The site on the putative pre-16S rRNA nuclease from Alphaproteobacteria posed a mixed chemical problem: a binder had to cover aromatic and aliphatic side chains while accommodating the lysines and polar groups around them. All structures here were computed, and every verdict on binding came from a prediction, not a measurement.

Target sequence: MTICNHVNFFSKIINHKIICLDLGSKNIGVAISDQGLKFANPLNLIKRKNFKVVTYKIISIIKAENIGGIVLGWPINMDGSQGPRCDATRDFAYAFLRVFEIPICFHDERLSTIAADNILKSFDISRQKKNEKKDAIAASWILQSLLDVYNNNNLESLNG

Starting minibinder: NEELKRLYKKLMALFAERYEKMIRQAEEAGDEEEARAIREQMGKQLRYIMEVYREEMEEERRQ

In silico complex, binder last:
Amino acid sequence: MTICNHVNFFSKIINHKIICLDLGSKNIGVAISDQGLKFANPLNLIKRKNFKVVTYKIISIIKAENIGGIVLGWPINMDGSQGPRCDATRDFAYAFLRVFEIPICFHDERLSTIAADNILKSFDISRQKKNEKKDAIAASWILQSLLDVYNNNNLESLNG
Amino acid sequence: NEELKRLYKKLMALFAERYEKMIRQAEEAGDEEEARAIREQMGKQLRYIMEVYREEMEEERRQ
């Protein structure tokens, strides 16, 4: 079982891609990194079905894309407190690890600027409509945020 | 509608600003090949967002 802080996560996934899952939307938004860990791209959407179906689809992507680690968005409340969505995210990670062992890292979305956060929140509200590709855009932003920190050698600033 | 258009303009500007910073850093380091790769990535990402916008506008028109 490998819930990792950011430093340990990147040490374990050398020569692999990263998948990011945005669990905060109606469906699961998916983004994937390149091999060089430079860029995040929106990939697709996973419909929220029963856990077994969702897990199988994620594992299929992991194998097809040479994924070495999963990033989950960490949905801290605006005031910095952890709420039910953080509990749900943690529960998902542990349940997934019972089925498939892989490094998992949580990434706090609030590390964006306040202006960026406001724009993304407005976009999250608009995602209540039908366009499934919107969820993948949000996931790509989360993943790119983490990759930027990694590429600037600032992982330790994430407190863990 | 106009609110949706403004939102996507802000979203695209947000993504572009991130890539522009990365491009400037690569150029300051003299890494022209990296700067070119970042420009290509920016174009790809902005085109993806624009396509989502167009799909959403098409969906709105049907309603």
């Amino acid at each position: 079982m490998t819930i990792c802080n950011h430093v340990n996560f990147f040490s374990k996934i050398i020569n692999h891609k990263i998948i990011c899952l945005d669990l905060g939307s109606k469906n699961i938004g998916v983004a994937i990194s390149d091999q060089g860990l430079k860029f995040a791209n929106p990939l697709n959407l996973i419909k929220r079905k029963n856990f077994k179906v969702v897990t199988y689809k994620i594992i299929s992507i992991i194998k097809a894309e040479n994924i070495g680690g999963i990033v989950l968005g960490w949905p801290i409340n605006m005031d910095g407190s952890q709420g039910p969505r953080c509990d749900a995210t943690r529960d998902f990670a542990y349940a997934f690890l019972r089925v498939f062992e892989i490094p998992i890292c949580f990434h706090d979305e609030r590390l964006s600027t306040i202006a960026a956060d406001n724009i993304l929140k407005s976009f999250d509200i608009s995602r209540q409509k039908k366009n499934e590709k919107k969820d993948a855009i949000a996931a790509s932003w989360i993943l790119q945020s983490l990759l930027d920190v990694y590429n600037n050698n600032n992982l330790e600033s994430l407190n863990g | 509608n106009e609110e949706l258009k403004r939102l996507y303009k802000k979203l695209m500007a947000l993504f572009a600003e991130r890539y522009e910073k990365m491009i400037r850093q690569a150029e300051e380091a003299g890494d022209e090949e990296e700067a070119r790769a970042i420009r290509e990535q920016m174009g790809k990402q902005l085109r993806y967002i624009m396509e989502v916008y167009r799909e959403e506008m098409e969906e709105e028109r049907r309603q």

The 63-residue binder met the target with two helices. The first lay along target Ile119, Phe123 and Trp141, and the second ran from target Phe39 past Ile137 to Lys133 and Lys134. Each candidate was a mutant of the parent, the best binder design so far.

The first candidate had arginine in place of Gln25, alanine in place of Val52 and tyrosine in place of Glu55. Predicted binding was stronger, and it became the parent. On the second helix, the smaller Ala52 left target Ile137 and made a backbone hydrogen bond to target Asn131, against which Tyr55 also settled. The salt bridge to target Lys133 passed from binder Glu55 to Glu51, while Arg25 only grazed the target. No single mutation could be credited.

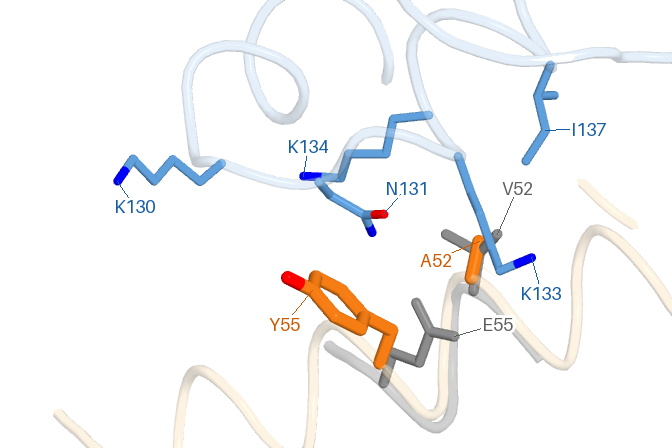
Alanine in place of Val52 and tyrosine in place of Glu55 near target Asn131 and Lys133, with old side chains gray, new ones orange and target residues blue. Each close-up shows one of several predicted models, with close polar atoms joined by dashes; the text counts only contacts that most of the models share.

With arginine in place of both Lys10 and Phe15, valine in place of Ile38 and aspartate in place of Glu56, the modelled interaction got much weaker. Positions 10, 38 and 56 kept their partners, but Arg15 lost target Ile137, and binder Arg18 came away from target Trp141. A charge on this hydrophobic patch was a plausible cause.

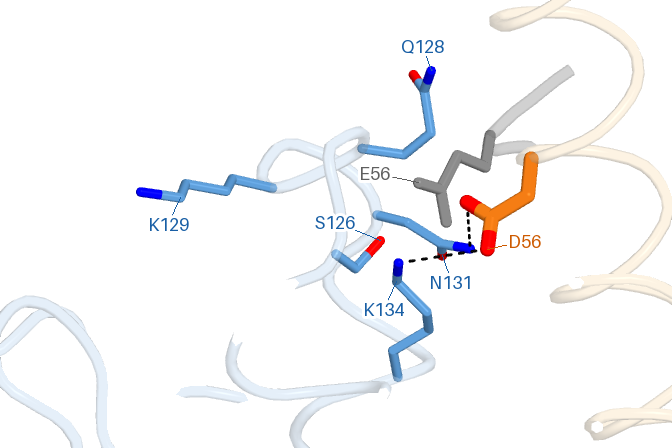
Aspartate in place of Glu56, near target Asn131 and Lys134.

Phenylalanine in place of Met22 and histidine in place of Glu51 made the design much less likely to bind, by the model. Phe22 kept target Phe39 and added Lys38 and Asn151, but His51 gave up the salt bridge to target Lys133. Binder Leu14 also lost target Ala116 and Leu120, suggesting that the first helix had shifted.

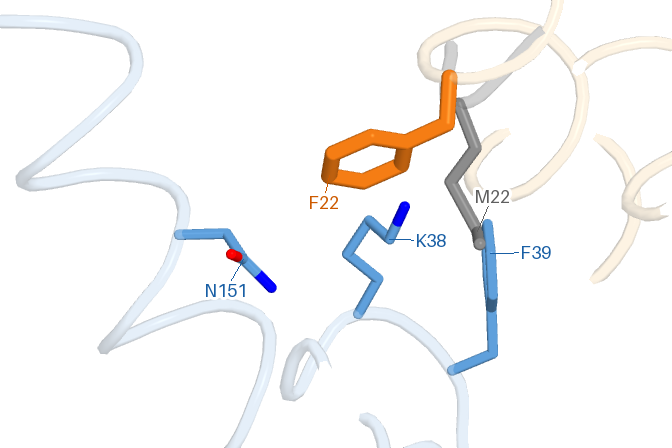
Phenylalanine in place of Met22 near target Lys38, Phe39 and Asn151, with the old binder laid onto the new pose.

The next candidate carried histidine in place of Arg18 and leucine in place of Arg25. Predicted binding was much weaker. Arg18 had stretched along target Trp141, Gln144 and Ser145 to a salt bridge with Asp148. The shorter, mostly neutral histidine offered Asp148 only a hydrogen bond and lost Ser145 and the bond to Trp141's backbone, which probably mattered. Leu25 found no lasting partner.

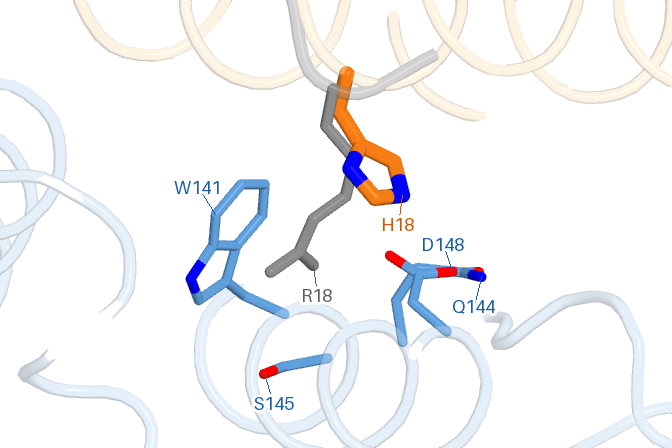
Histidine in place of Arg18, beside target Trp141, Gln144, Ser145 and Asp148.

Arginine in place of Met22, with serine in place of Tyr55, weakened the modelled interaction. Arg22 stayed on target Phe39 and added a hydrogen bond to the target's Lys38 backbone and a salt bridge to its Asp148, while Ser55 lost target Asn131. New polar contacts may not repay the cost of shedding water, though either mutation could have been responsible.

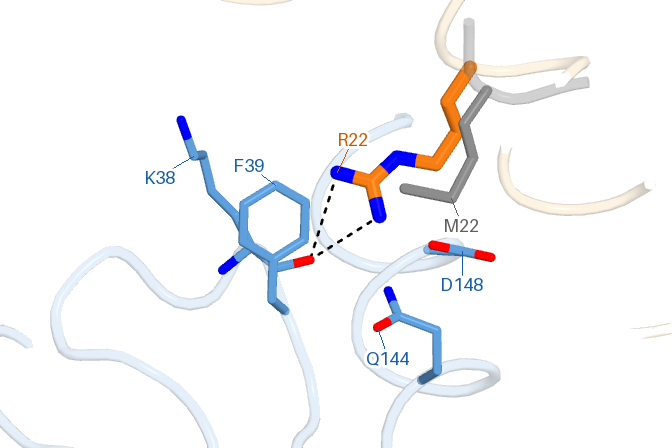
Arginine in place of Met22, near target Lys38, Phe39 and Asp148.

A candidate with histidine in place of Phe15, asparagine in place of Arg25 and leucine in place of Ile49 was far less likely to bind, by the model. It could not be placed reliably, so its contacts were unknown. In the parent, Phe15 and Ile49 had both covered target Ile137, and a more polar ring or altered branching might have spoiled that fit.

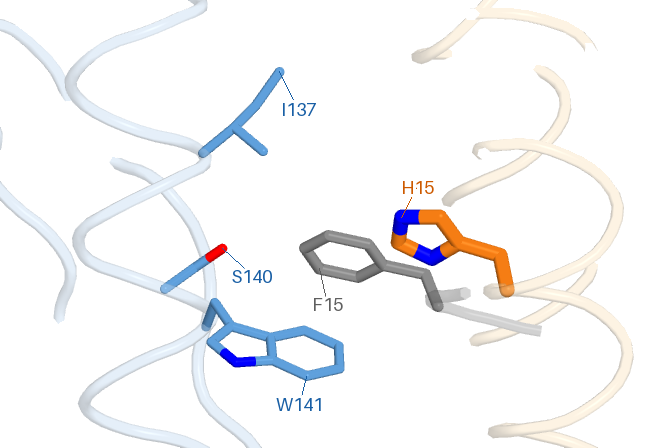
Histidine in place of Phe15 near target Ile137 and Trp141, with the variant laid onto the parent's pose.

Histidine in place of Gln41 and methionine in place of Gln45 strengthened predicted binding, and both were carried forward. On the second helix, His41 held on to target Phe39 and the Ala40 backbone but lost a hydrogen bond to target Asn41. Met45 traded a hydrogen bond to target Ser140 for packing against target Pro42, Ile137 and Ser140. A flexible, nonpolar chain seemed to suit that largely hydrophobic surface, although it was not tested alone.

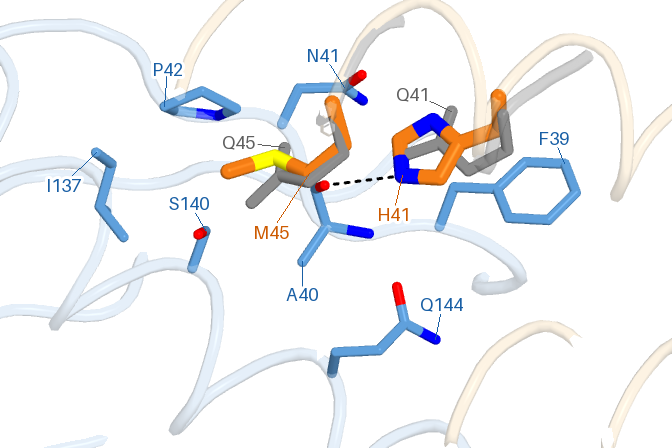
Histidine in place of Gln41 and methionine in place of Gln45, near target Phe39, Ala40, Pro42, Ile137 and Ser140.

Next came valine in place of His41 and lysine in place of Glu56, and the modelled interaction got much weaker. No trustworthy arrangement of the complex emerged. Valine's side chain could not have replaced the hydrogen bond to target Ala40, and lysine would have put a like charge beside target Lys134; either might have contributed.

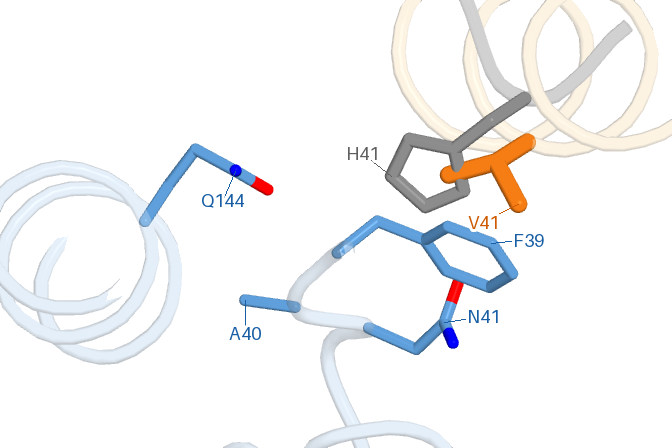
Valine in place of His41, near target Phe39, Ala40 and Asn41.

Isoleucine in place of Leu7 and aspartate in place of Glu56 left predicted binding about the same, and the parent stood. Ile7 still rested on target Ser122 and Phe123. Asp56 kept the salt bridge to target Lys134 and also met Arg127 and Asn131, so the shorter acid appeared sufficient.

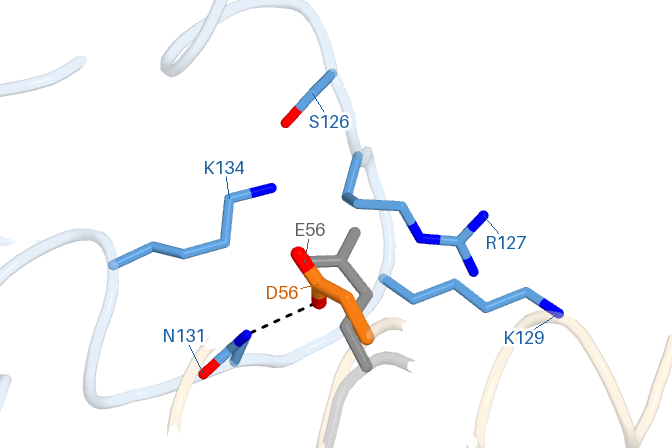
Aspartate in place of Glu56, near target Arg127, Asn131 and Lys134.

With isoleucine in place of Leu11 and methionine in place of Leu14, the design was about as likely to bind, by the model, and was not kept. Ile11 added target Ile119, while Met14 exchanged target Ala116 and Leu120 for Ala115. This stretch of the first helix apparently tolerated some reshuffling of hydrophobic side chains.

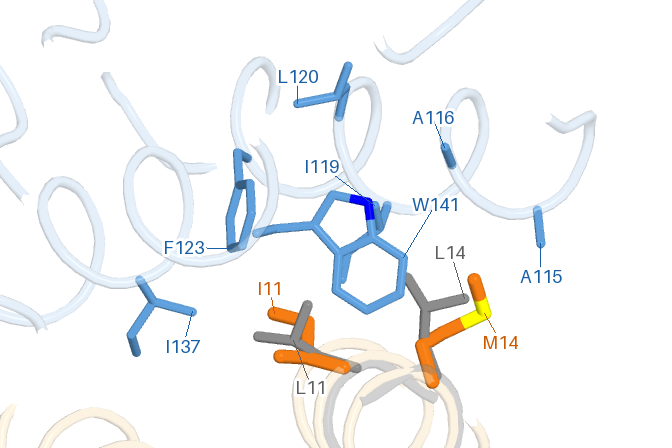
Methionine in place of Leu14 and isoleucine in place of Leu11, near target Ala115, Ile119, Phe123 and Trp141.

Isoleucine in place of Leu14, glutamine in place of Tyr19 and serine in place of Arg25 gave much weaker predicted binding. Ile14, branched closer to the backbone, missed target Ala116 and Leu120. Gln19 lost a glancing contact, Ser25 lost the hydrogen bond that Arg25 now made to target Asn152, and binder Arg18 left target Trp141. The damage seemed spread along the first helix.

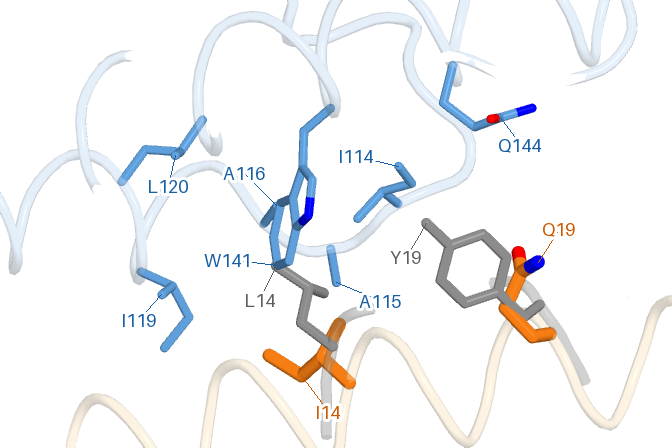
Isoleucine in place of Leu14 and glutamine in place of Tyr19, near target Ala116, Leu120, Trp141 and Gln144.

The modelled interaction got far weaker with threonine in place of Glu34 and methionine in place of Glu56. These glutamates, toward opposite ends of the second helix, had formed salt bridges with target Lys38 and Lys134. Thr34 made no persistent contact and Met56 lay against target Asn131, so lost charge pairing was the likely explanation.

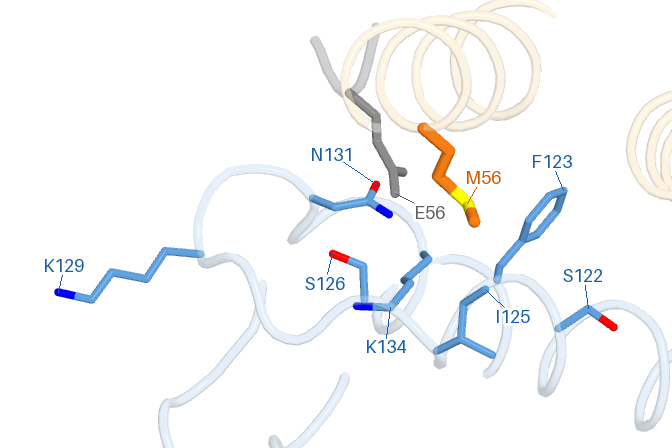
Methionine in place of Glu56, near target Asn131 and Lys134.

Another candidate combined methionine in place of Leu7, leucine in place of Lys10, phenylalanine in place of Met22 and tyrosine in place of Glu34. It was less likely to bind, by the model. Positions 7 and 10 kept their partners. Phe22, however, left target Phe39 for Asp148, and Tyr34 touched target Lys38 without pairing its charge, making these the likelier causes.

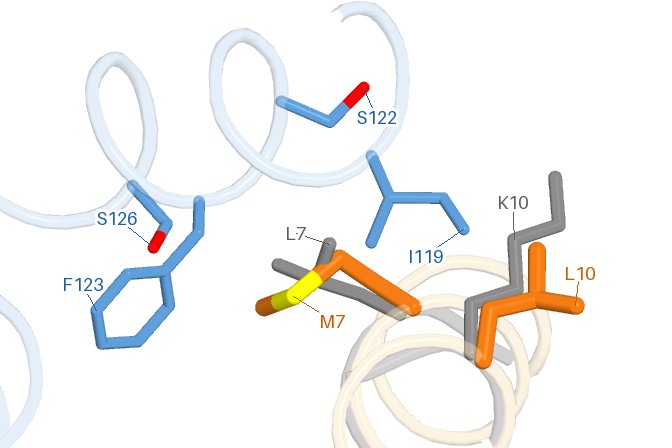
Methionine in place of Leu7 and leucine in place of Lys10, near target Ile119, Ser122 and Phe123.

Alanine in place of Lys10, isoleucine in place of Leu11, methionine in place of Leu14 and glutamate in place of Tyr55 made predicted binding stronger, giving a new parent. Ala10 and Ile11 both touched target Ile119, Met14 kept all of leucine's partners, and Glu55 took back the salt bridge to target Lys133 from binder Glu51. Because Ile11 and Met14 together had changed little, the gain probably involved position 10 or 55, perhaps through a more negative binder facing the target's lysines.

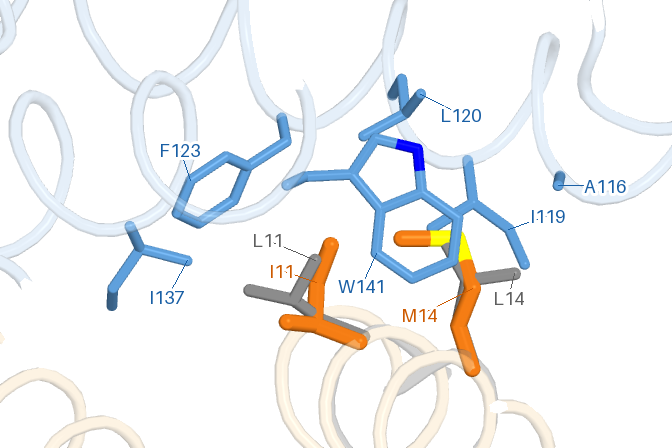
Methionine in place of Leu14 and isoleucine in place of Leu11, near target Ala116, Ile119, Leu120 and Phe123.

With leucine in place of Glu34 and asparagine in place of His41, the modelled interaction got weaker. Leu34 still touched target Lys38, and the asparagine target Phe39, but the salt bridge and the hydrogen bond to the target's Ala40 backbone were gone. Packing alone seemed a poor substitute.

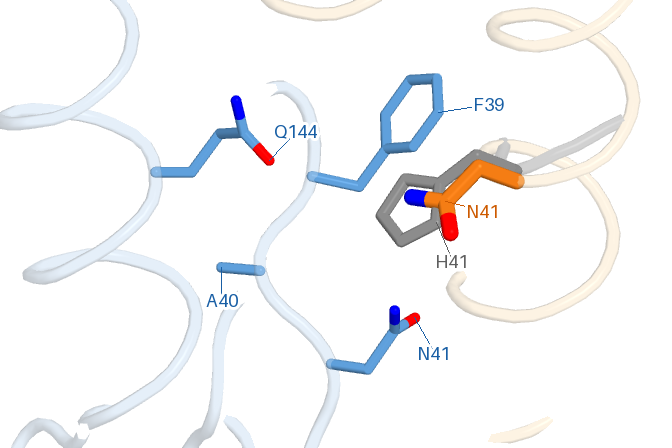
Asparagine in place of His41, near target Phe39 and Ala40.

Leucine in place of Met14 and threonine in place of Ile38 left predicted binding essentially unchanged, and the parent stayed. Leu14 lost target Ile119 but covered Ala116, Leu120 and Trp141. Thr38, branched like isoleucine, still met target Phe39, which may explain the tolerance.

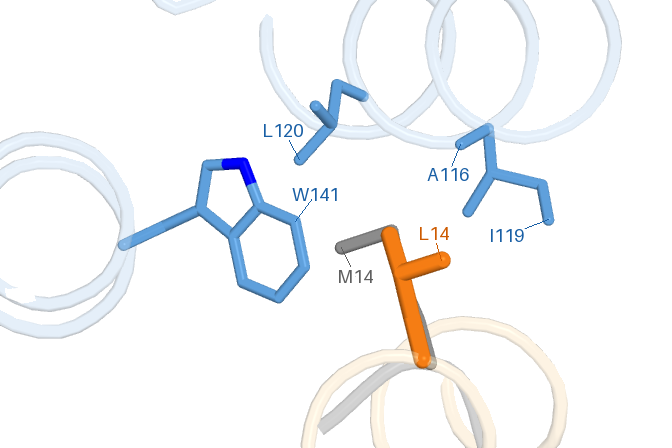
Leucine in place of Met14, near target Ala116, Ile119, Leu120 and Trp141.

Leucine in place of Phe15 and glycine in place of Ala37 made the design much less likely to bind, by the model. Leu15 reached target Trp141 but not Ile137, and Gly37 only brushed target Phe39. Both the reduced packing and glycine's tendency to loosen helices could have contributed.

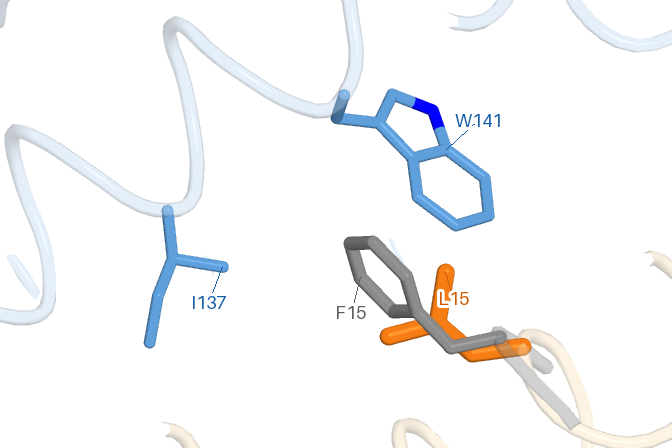
Leucine in place of Phe15, beside target Ile137 and Trp141.

The best design was therefore the parent carrying Ala10, Ile11, Met14, Arg25, His41, Met45 and Ala52, with the original Glu55 restored. Its predicted binding was much stronger than the starting design's, and its interface was modelled with confidence.

Final sequence: NEELKRLYKAIMAMFAERYEKMIRRAEEAGDEEEARAIREHMGKMLRYIMEAYREEMEEERRQ

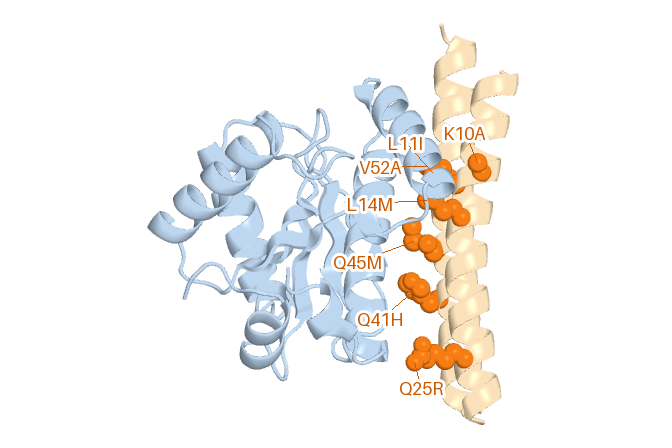
The whole final complex, with the target pale blue, the binder pale orange and side chains that differ from the start as orange spheres.

Since mutations came in groups, the preferences at each position were inferences. On the binder's first helix, the predictions favored hydrophobic residues at 7 and 11 against target Phe123, leucine or methionine at 14, Phe15 across target Ile137 and Trp141, Arg18 paired with target Asp148, Met22 on target Phe39 and Arg25 reaching target Asn152. On the second, they favored a hydrogen-bonding side chain at 41 long enough to reach the target's Ala40 backbone, Met45 alongside Tyr48 and Ile49 over target Ile137, and acids at 34, 51 or 55, and 56 facing target Lys38, Lys133 and Lys134. They disfavored candidates that replaced binder Phe15 or Met22, shortened Arg18 or left those target lysines without an acidic partner.